The target was an MPN domain-containing protein from Paenibacillus, possibly a single domain of a larger chain. Its binding site combined a helix rich in aromatic side chains with neighbouring strands and loops.

Target sequence: MTSDALRQLIAHSLEALPAEACGLLLSRDDDLTIDCIVPIRNSSPSPERRFSFDPRDWIKAFYDAQKNQQHLVGFFHSHPSGAPLPSATDYAGLPQGYGGIYCIVSAAPDAPLVKAYREHDGELHPLGRVCILRG

Starting binder, a 69-residue helical miniprotein: SESEFKDYIKYLIKMLERLKKKYPKYSKQFKEVINMLKKLKKEQNPSKAENMKLMIKMSRVLRKVKKEQ

Here is the predicted structure of the unmutated complex.
């Protein structure tokens, strides 16, 4: 993940407070380094505790990604006050079976954190640390 | 708008039809996603489950194609 993408991911997650943010992680490059964050409206009826991808926003985001020759790497959502660890509620809403990257953002204003996971058969497997590039 | 939403879906269907021809190994998966997009274009108010299922299946097939490249 590029430094600019990481900054955008954190900034958007903080701007969504007290709601959970969610969206897409895209790459322009063949090495699938995440370089673009696409926020998707959280259409959950309980947006402070849950997330749901708005259909009109994600359809547009997929359209834009194809037009701009960007590749879908994965998804993200944020925890307004929680750790960047998957909860039981997160597993219930997880896009299962896509096989890509999943990022969870702890949107703590004083100390935001991002953790990355590989999604495999509905399980999130830690990737250690997010690759951060200074921009 | 409703018109822009349908145009985005139309574009995605055309793109998936091209990929289906290029990668016949995944033809069934592409056909399934194309059919789901056609339904979304027509009805436009998917259930939460239908919406998530479509997004996941589209993401999965696009990821498989990227691995083939």
């Amino acid at each position: 993940m590029t430094s600019d993408a990481l900054r955008q991911l954190i900034a958007h997650s903080l701007e969504a407070l007290p709601a959970e943010a969610c969206g897409l992680l895209l790459s322009r490059d063949d090495d699938l380094t995440i370089d673009c964050i696409v926020p998707i409206r959280n259409s959950s009826p309980s947006p402070e505790r849950r997330f749901s991808f708005d259909p009109r926003d994600w359809i547009k985001a997929f359209y834009d990604a194809q037009k701009n020759q960007q590749h879908l790497v994965g998804f993200f959502h944020s925890h307004p006050s929680g750790a960047p660890l998957p909860s039981a509620t997160d597993y219930a809403g997880l896009p299962q079976g896509y096989g890509g990257i999943y990022c969870i953002v702890s949107a703590a204003p004083d100390a935001p954190l991002v953790k990355a996971y590989r999604e495999h058969d509905g399980e999130l497997h830690p990737l250690g640390r997010v690759c951060i590039l200074r921009g | 708008s409703e018109s822009e939403f349908k145009d985005y879906i139309k574009y995605l269907i055309k793109m998936l039809e091209r990929l289906k021809k290029k990668y016949p190994k995944y033809s069934k998966q592409f056909k399934e996603v194309i059919n789901m997009l056609k339904k979304l274009k027509k009805e436009q108010n998917p259930s939460k489950a239908e919406n998530m299922k479509l997004m996941i299946k589209m993401s999965r097939v696009l990821r498989k194609v990227k691995k083939e490249q």

The target's helix presented Trp58, Ile59, Phe62 and Tyr63, with Phe75 on a nearby strand and Pro95 and Tyr98 in a loop. Every structure and outcome here came from computational prediction, not measurement. Replacements were always made in the binder, and each variant was compared with the current lead, initially the starting design.

## Round 1: positions 15, 54 and 66

Lysine in place of Met15, methionine in place of Leu54 and arginine in place of Lys66 left the ranking about level. Lys15 hydrogen-bonded to target Gln66, and Met54 still touched target Trp58. Arg66 traded a salt bridge with target Asp30 for hydrogen bonds to target Gln69, perhaps an even exchange. None was kept.

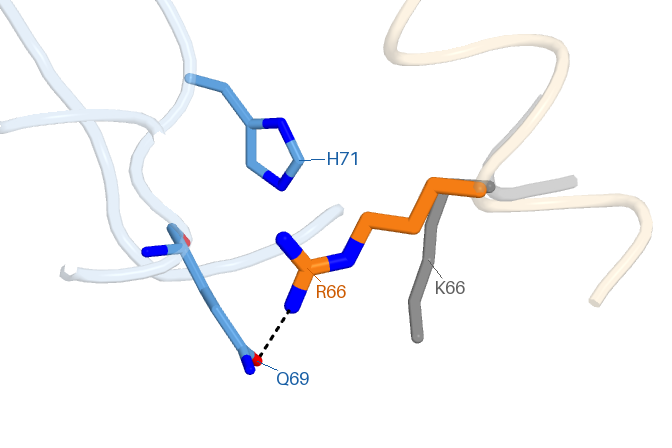
Arginine in place of Lys66 near target Gln69 and His71, with the old side chain gray, the new orange and target residues blue. Here and below, any dashes link polar atoms that lie close in one sampled model; a bond that most other predictions lack is treated as absent in the text.

## Round 2: positions 56 and 66

Tyrosine in place of Ile56 and serine in place of Lys66 made little predicted difference. The ring reached beyond target Pro95 to Phe75 and Tyr102, while serine gave up the salt bridge. These effects may have cancelled, and the current lead stayed.

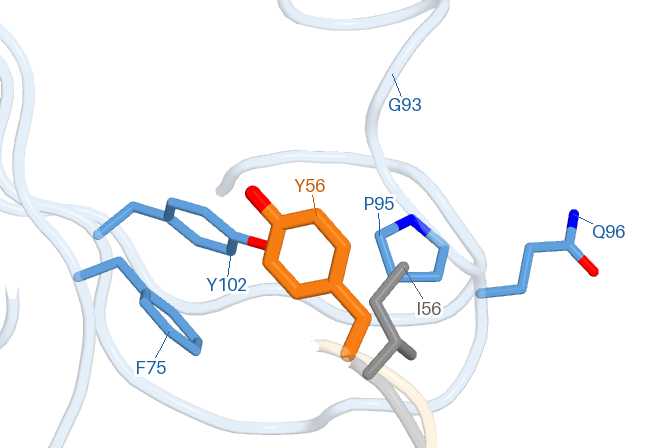
Tyrosine in place of Ile56, with target Phe75, Pro95 and Tyr102.

## Round 3: positions 55 and 59

Aspartate in place of Met55 and lysine in place of Ser59 brought a large predicted loss. The original pair had lain against target Phe53, Trp58, Phe62, Phe75 and Tyr98. The variant could not be placed reliably, plausibly because burying charges among aromatic rings is costly.

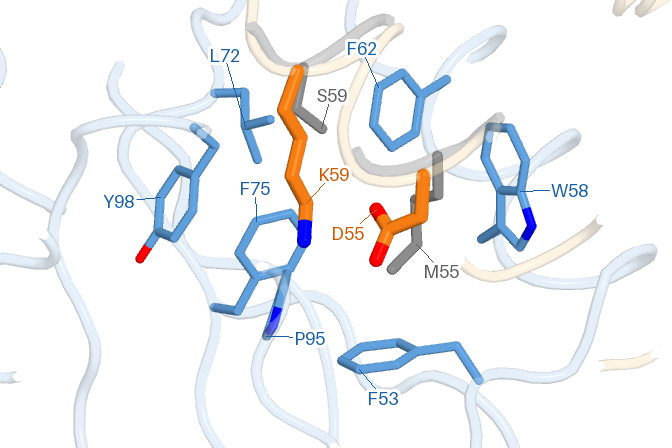
Aspartate in place of Met55 and lysine in place of Ser59, overlaid on the earlier pose near target Trp58, Phe62 and Phe75.

## Round 4: positions 5 and 54

With leucine in place of Phe5 and proline in place of Leu54, the design ranked far lower. Leucine kept target Arg56 and Ile59 but lost Pro55. Proline still touched target Trp58 but, lacking a backbone amide hydrogen, may have destabilized the binder's third helix.

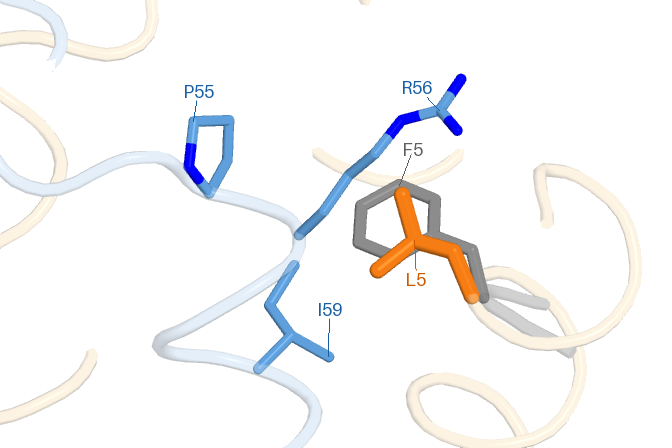
Leucine in place of Phe5, with target Pro55, Arg56 and Ile59.

## Round 5: positions 44 and 60

Glycine in place of Gln44 and aspartate in place of Arg60 came out roughly even. Both original residues had only grazed the target. Glycine's backbone hydrogen-bonded to target Arg56, and aspartate bonded to the backbone of target Gly99, while binder Arg63 lost its own bond there. Neither replacement was retained.

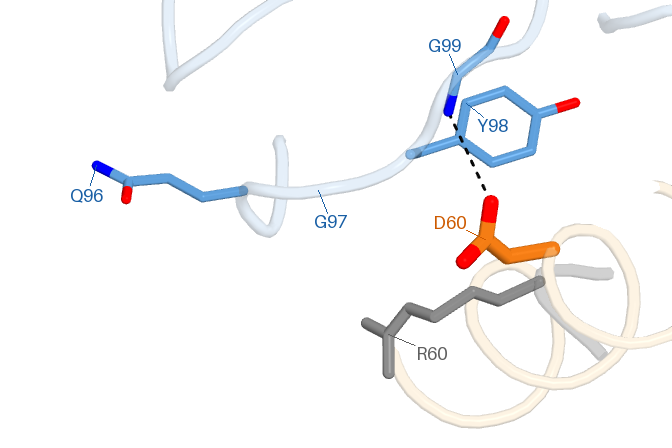
Aspartate in place of Arg60, beside target Tyr98 and Gly99.

## Round 6: positions 44, 55 and 63

Asparagine in place of Gln44, phenylalanine in place of Met55 and valine in place of Arg63 ranked lower. Asn44 remained marginal, and Phe55 kept methionine's partners while adding target Leu24. Valine lost the hydrogen bond to target Gly99, one possible cause, though a rigid ring at 55 might also have fitted less well.

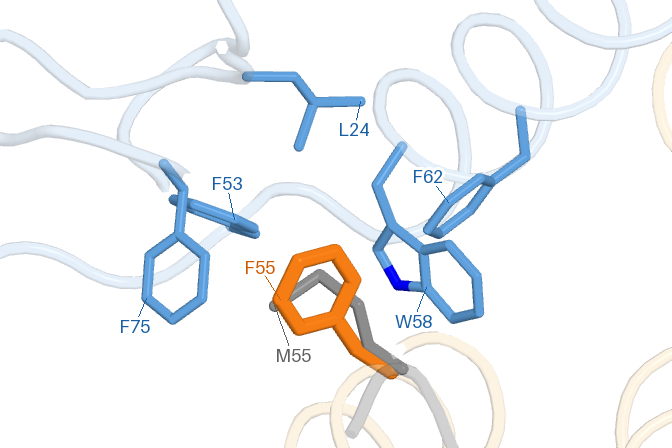
Phenylalanine in place of Met55, among target Leu24, Trp58, Phe62 and Phe75.

## Round 7: positions 8, 44 and 59

Arginine in place of Tyr8, glycine in place of Gln44 and alanine in place of Ser59 produced a predicted gain. Arginine lay against target Lys60 and Tyr63, as tyrosine had, despite sharing the lysine's charge. Glycine again bonded to target Arg56. Alanine kept target Phe75 and swapped Tyr98 for Phe62, where a methyl group probably suited the surroundings better than a hydroxyl. All three entered the current lead, their separate contributions unknown.

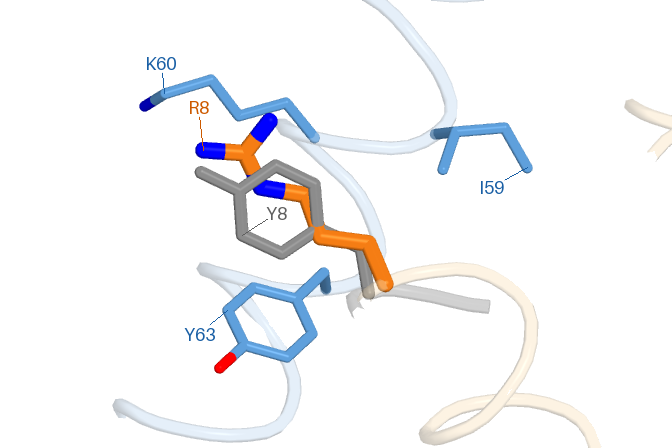
Arginine in place of Tyr8, with target Ile59, Lys60 and Tyr63.

## Round 8: positions 2, 5 and 59

Isoleucine in place of Glu2, leucine in place of Phe5 and methionine in place of Ala59 came out far behind in the prediction. A salt bridge to target Arg56 vanished with Glu2, while Leu5 kept the ring's partners. Methionine reached target Leu72, Gly74 and Tyr98, possibly crowding a tight space.

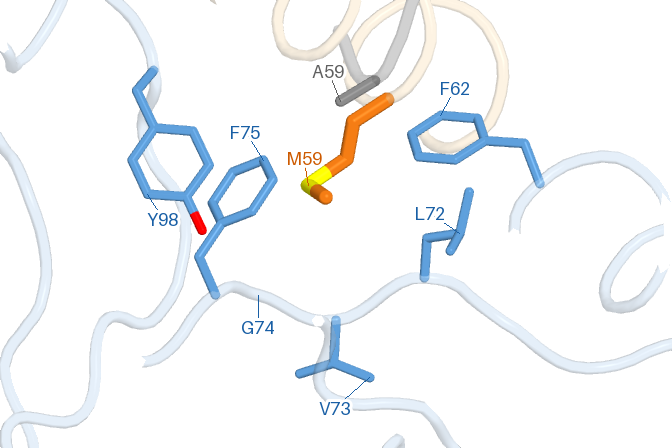
Methionine in place of Ala59, near target Leu72, Gly74, Phe75 and Tyr98.

## Round 9: positions 51 and 62

With serine in place of Asn51 and isoleucine in place of Leu62, the design ranked higher. Serine gave up contacts with target Phe53 and Pro55, but kept the hydrogen bond to Trp58 and settled against its ring. Isoleucine, like leucine, touched target Phe62. Binder Leu40 also reached that tryptophan, suggesting a closer fit. Both replacements joined the current lead.

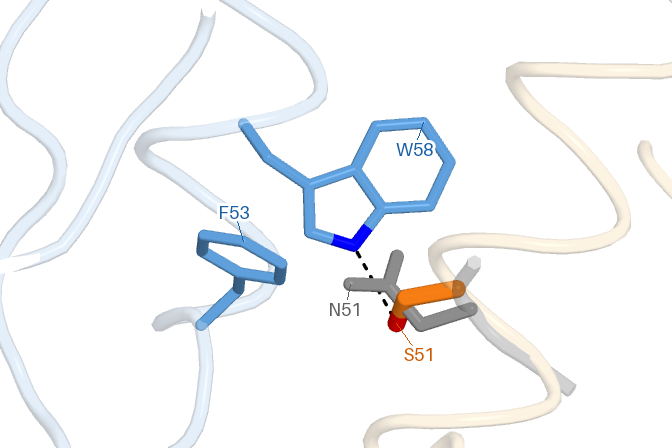
Serine in place of Asn51, with target Phe53 and Trp58.

## Round 10: positions 8, 11 and 44

A large predicted loss followed tyrosine in place of Arg8, methionine in place of Tyr11 and aspartate in place of Gly44. Tyr8 lost target Ile59, Met11 lost target Lys67, and Asp44 only brushed target Arg56. The binder shifted, pulling Leu40 off target Trp58, so the damage may have spread beyond the replaced residues.

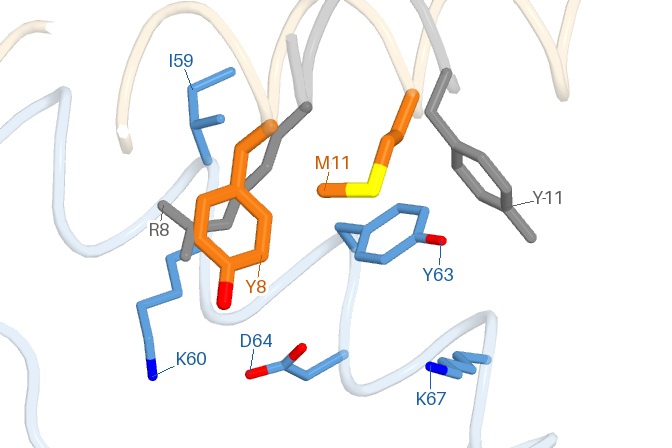
Tyrosine in place of Arg8 and methionine in place of Tyr11, near target Ile59, Tyr63 and Lys67.

## Round 11: positions 9, 48 and 63

Leucine in place of Ile9, serine in place of Lys48 and isoleucine in place of Arg63 came out behind. Leu9 kept target Ile59, but the binder moved. Lys48 and Arg63 had hydrogen-bonded to the backbones of target Phe51 and Asp30, respectively. Serine bonded to target Ser52 instead, and isoleucine touched target Leu72 and Tyr98. Long polar side chains may have anchored these edges better.

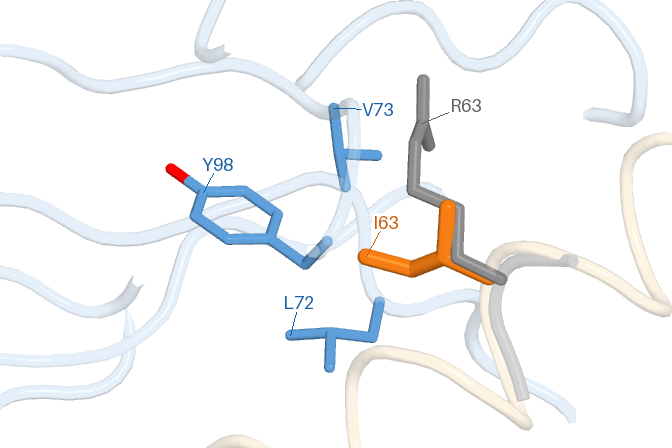
Isoleucine in place of Arg63, near target Leu72 and Tyr98.

## Round 12: positions 52 and 56

Alanine in place of Met52 and methionine in place of Ile56 ranked much lower. Met52 had nestled among target Phe53, Phe75, Pro95 and Tyr102, where alanine made no lasting contact. Met56 reached most of those residues but left target Tyr98, and apparently could not compensate.

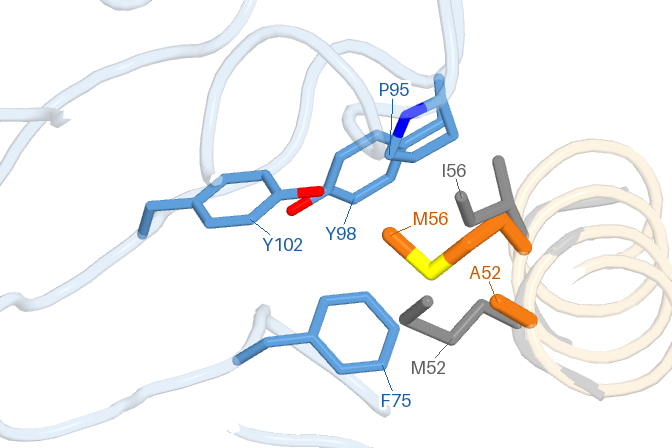
Alanine in place of Met52 and methionine in place of Ile56, with target Phe75, Pro95, Tyr98 and Tyr102.

## Round 13: positions 12 and 52

Phenylalanine in place of Leu12, together with alanine in place of Met52, gave a predicted loss. The ring kept target Phe62 and added Tyr63, but alanine again left methionine's hydrophobic contacts unmade, the likelier cause.

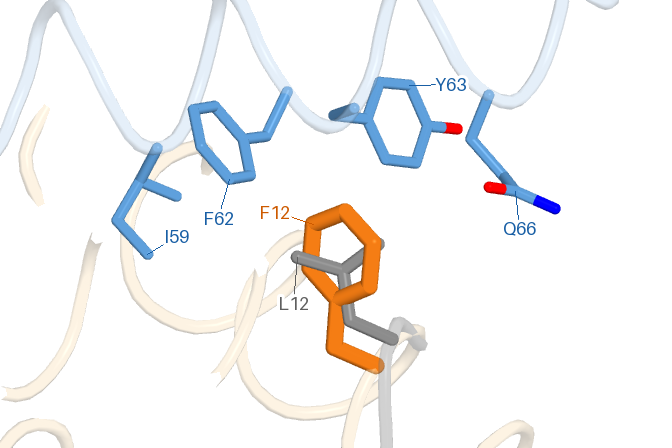
Phenylalanine in place of Leu12, beside target Phe62 and Tyr63.

## Round 14: positions 48 and 52

The design fell behind with arginine in place of Lys48 and alanine in place of Met52. Arginine touched target Ser52 rather than bonding to Phe51, Ala52 again had no steady partner, and the binder shifted. These repeated losses suggested that Met52 mattered, although it was never replaced alone.

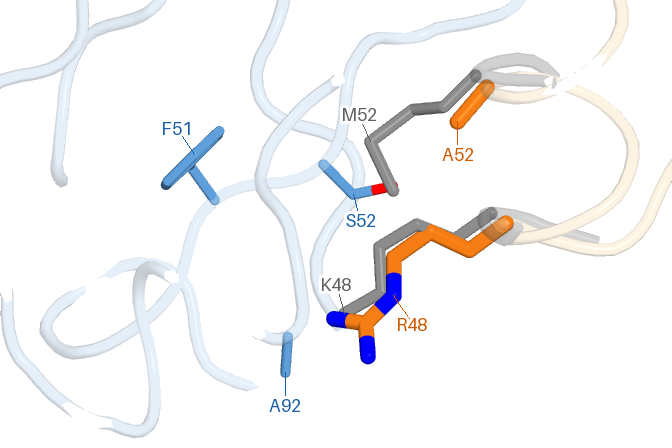
Arginine in place of Lys48 and alanine in place of Met52, with target Phe51 and Ser52.

## Round 15: positions 40, 55 and 66

Alanine in place of Leu40, glutamine in place of Met55 and glutamate in place of Lys66 ranked far lower. Alanine lost target Trp58 and Ile59. Glutamine lost target Leu24 and Leu72 and put a polar amide among aromatic rings. Glutamate reversed the charge that had paired with target Asp30. Any of these could have contributed.

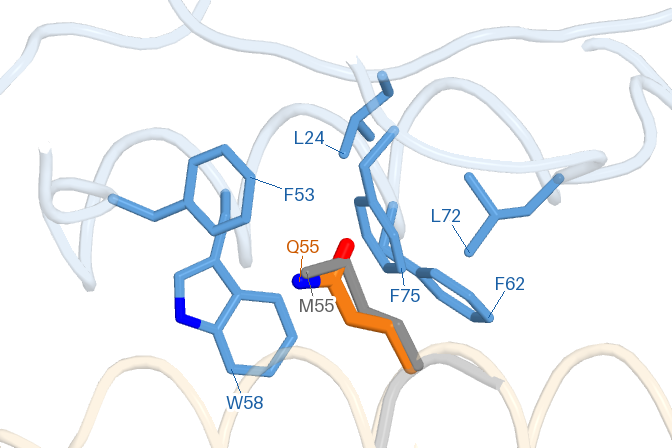
Glutamine in place of Met55, among target Leu24, Trp58, Phe62, Leu72 and Phe75.

## Round 16: positions 8, 58 and 60

Tyrosine in place of Arg8, leucine in place of Met58 and tyrosine in place of Arg60 caused a steep predicted loss. Tyr8 lost target Ile59, while Leu58 kept target Trp58 and Phe62. Tyr60 lacked arginine's hydrogen bond to the backbone of target Tyr98, which may have helped the binder slip from its position.

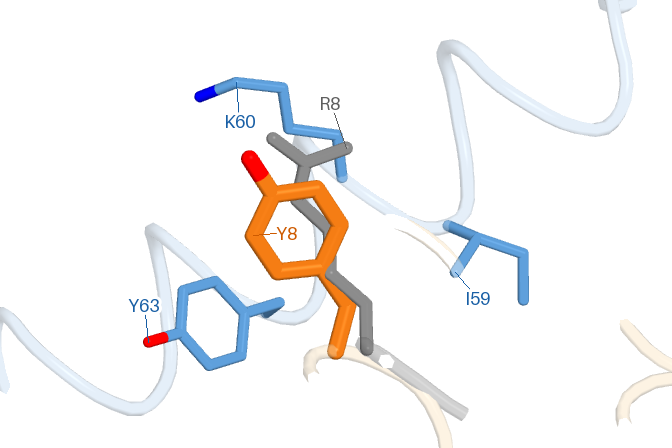
Tyrosine in place of Arg8, with target Ile59, Lys60 and Tyr63.

## Round 17: positions 48, 53 and 59

Phenylalanine in place of Lys48, asparagine in place of Lys53 and arginine in place of Ala59 came out behind in the prediction. Phe48 broadened its packing but lost the bond to target Phe51, and Asn53 let go of target Tyr98. Arg59 bonded to the backbone of target Leu72, yet binder Met55 lost target Phe62 and Leu72, suggesting crowding.

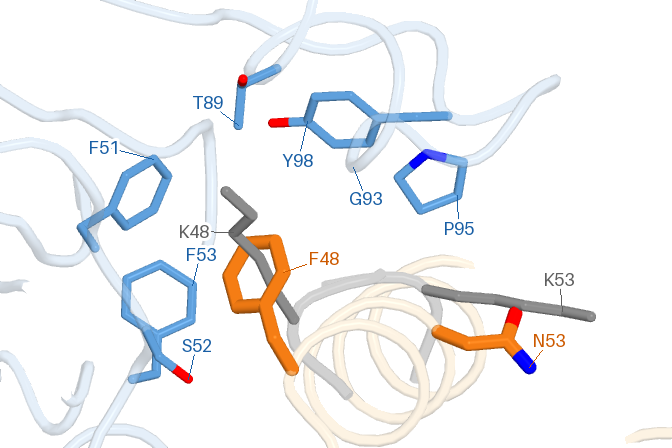
Phenylalanine in place of Lys48 and asparagine in place of Lys53, near target Phe51, Phe53 and Tyr98.

## Round 18: positions 8, 54 and 59

With tyrosine in place of Arg8, methionine in place of Leu54 and histidine in place of Ala59, the design ranked lower. Positions 8 and 54 kept their packing partners. Histidine added target Phe62 and His71 and bonded to Leu72's backbone, but may have displaced binder Met55 from that leucine. The contacts did not explain why every return to Tyr8 accompanied a loss.

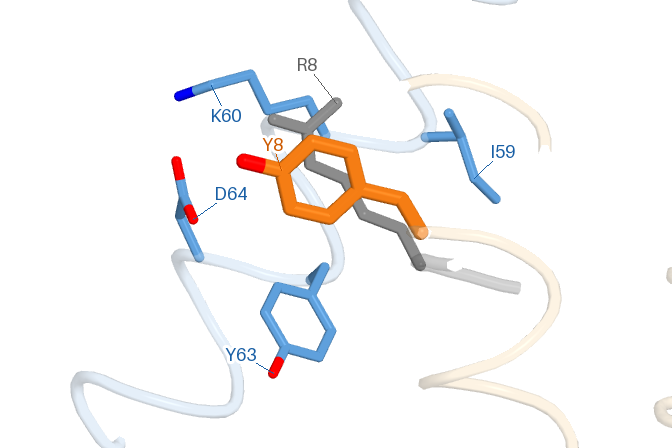
Tyrosine in place of Arg8, near target Ile59, Lys60, Tyr63 and Asp64.

## What the predictions favored

The best design came from round 9 and carried Arg8, Gly44, Ser51, Ala59 and Ile62. It ranked far higher than the start, with a confidently predicted interface.

Final sequence: SESEFKDRIKYLIKMLERLKKKYPKYSKQFKEVINMLKKLKKEGNPSKAESMKLMIKMARVIRKVKKEQ

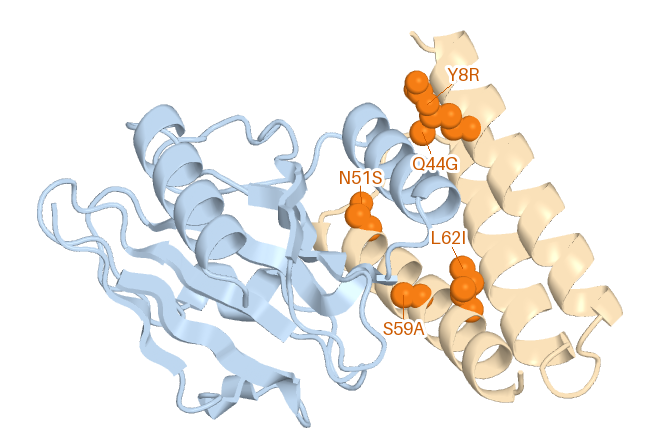
The final complex, with the target pale blue, the binder pale orange and side chains differing from the start as orange spheres.

Because replacements came in groups, each preference remained an inference. The predictions favored flexible hydrophobic side chains at binder positions 52 and 55, both methionine, against the aromatic surface around target Phe75. Binder Phe5 and Leu40 covered target Ile59, with Leu40 and the small, polar Ser51 meeting target Trp58, and Ile62 meeting target Phe62. Position 59 did best with alanine.

At the edges, the predictions favored Arg8 over tyrosine, Glu2 opposite target Arg56, and long basic residues at binder positions 48, 53, 60 and 63, which hydrogen-bonded to target loops. They disfavored shrinking Met52, polar or charged residues at 55, bulk at 59 and proline within the third helix, and extra contacts alone did not ensure a predicted gain.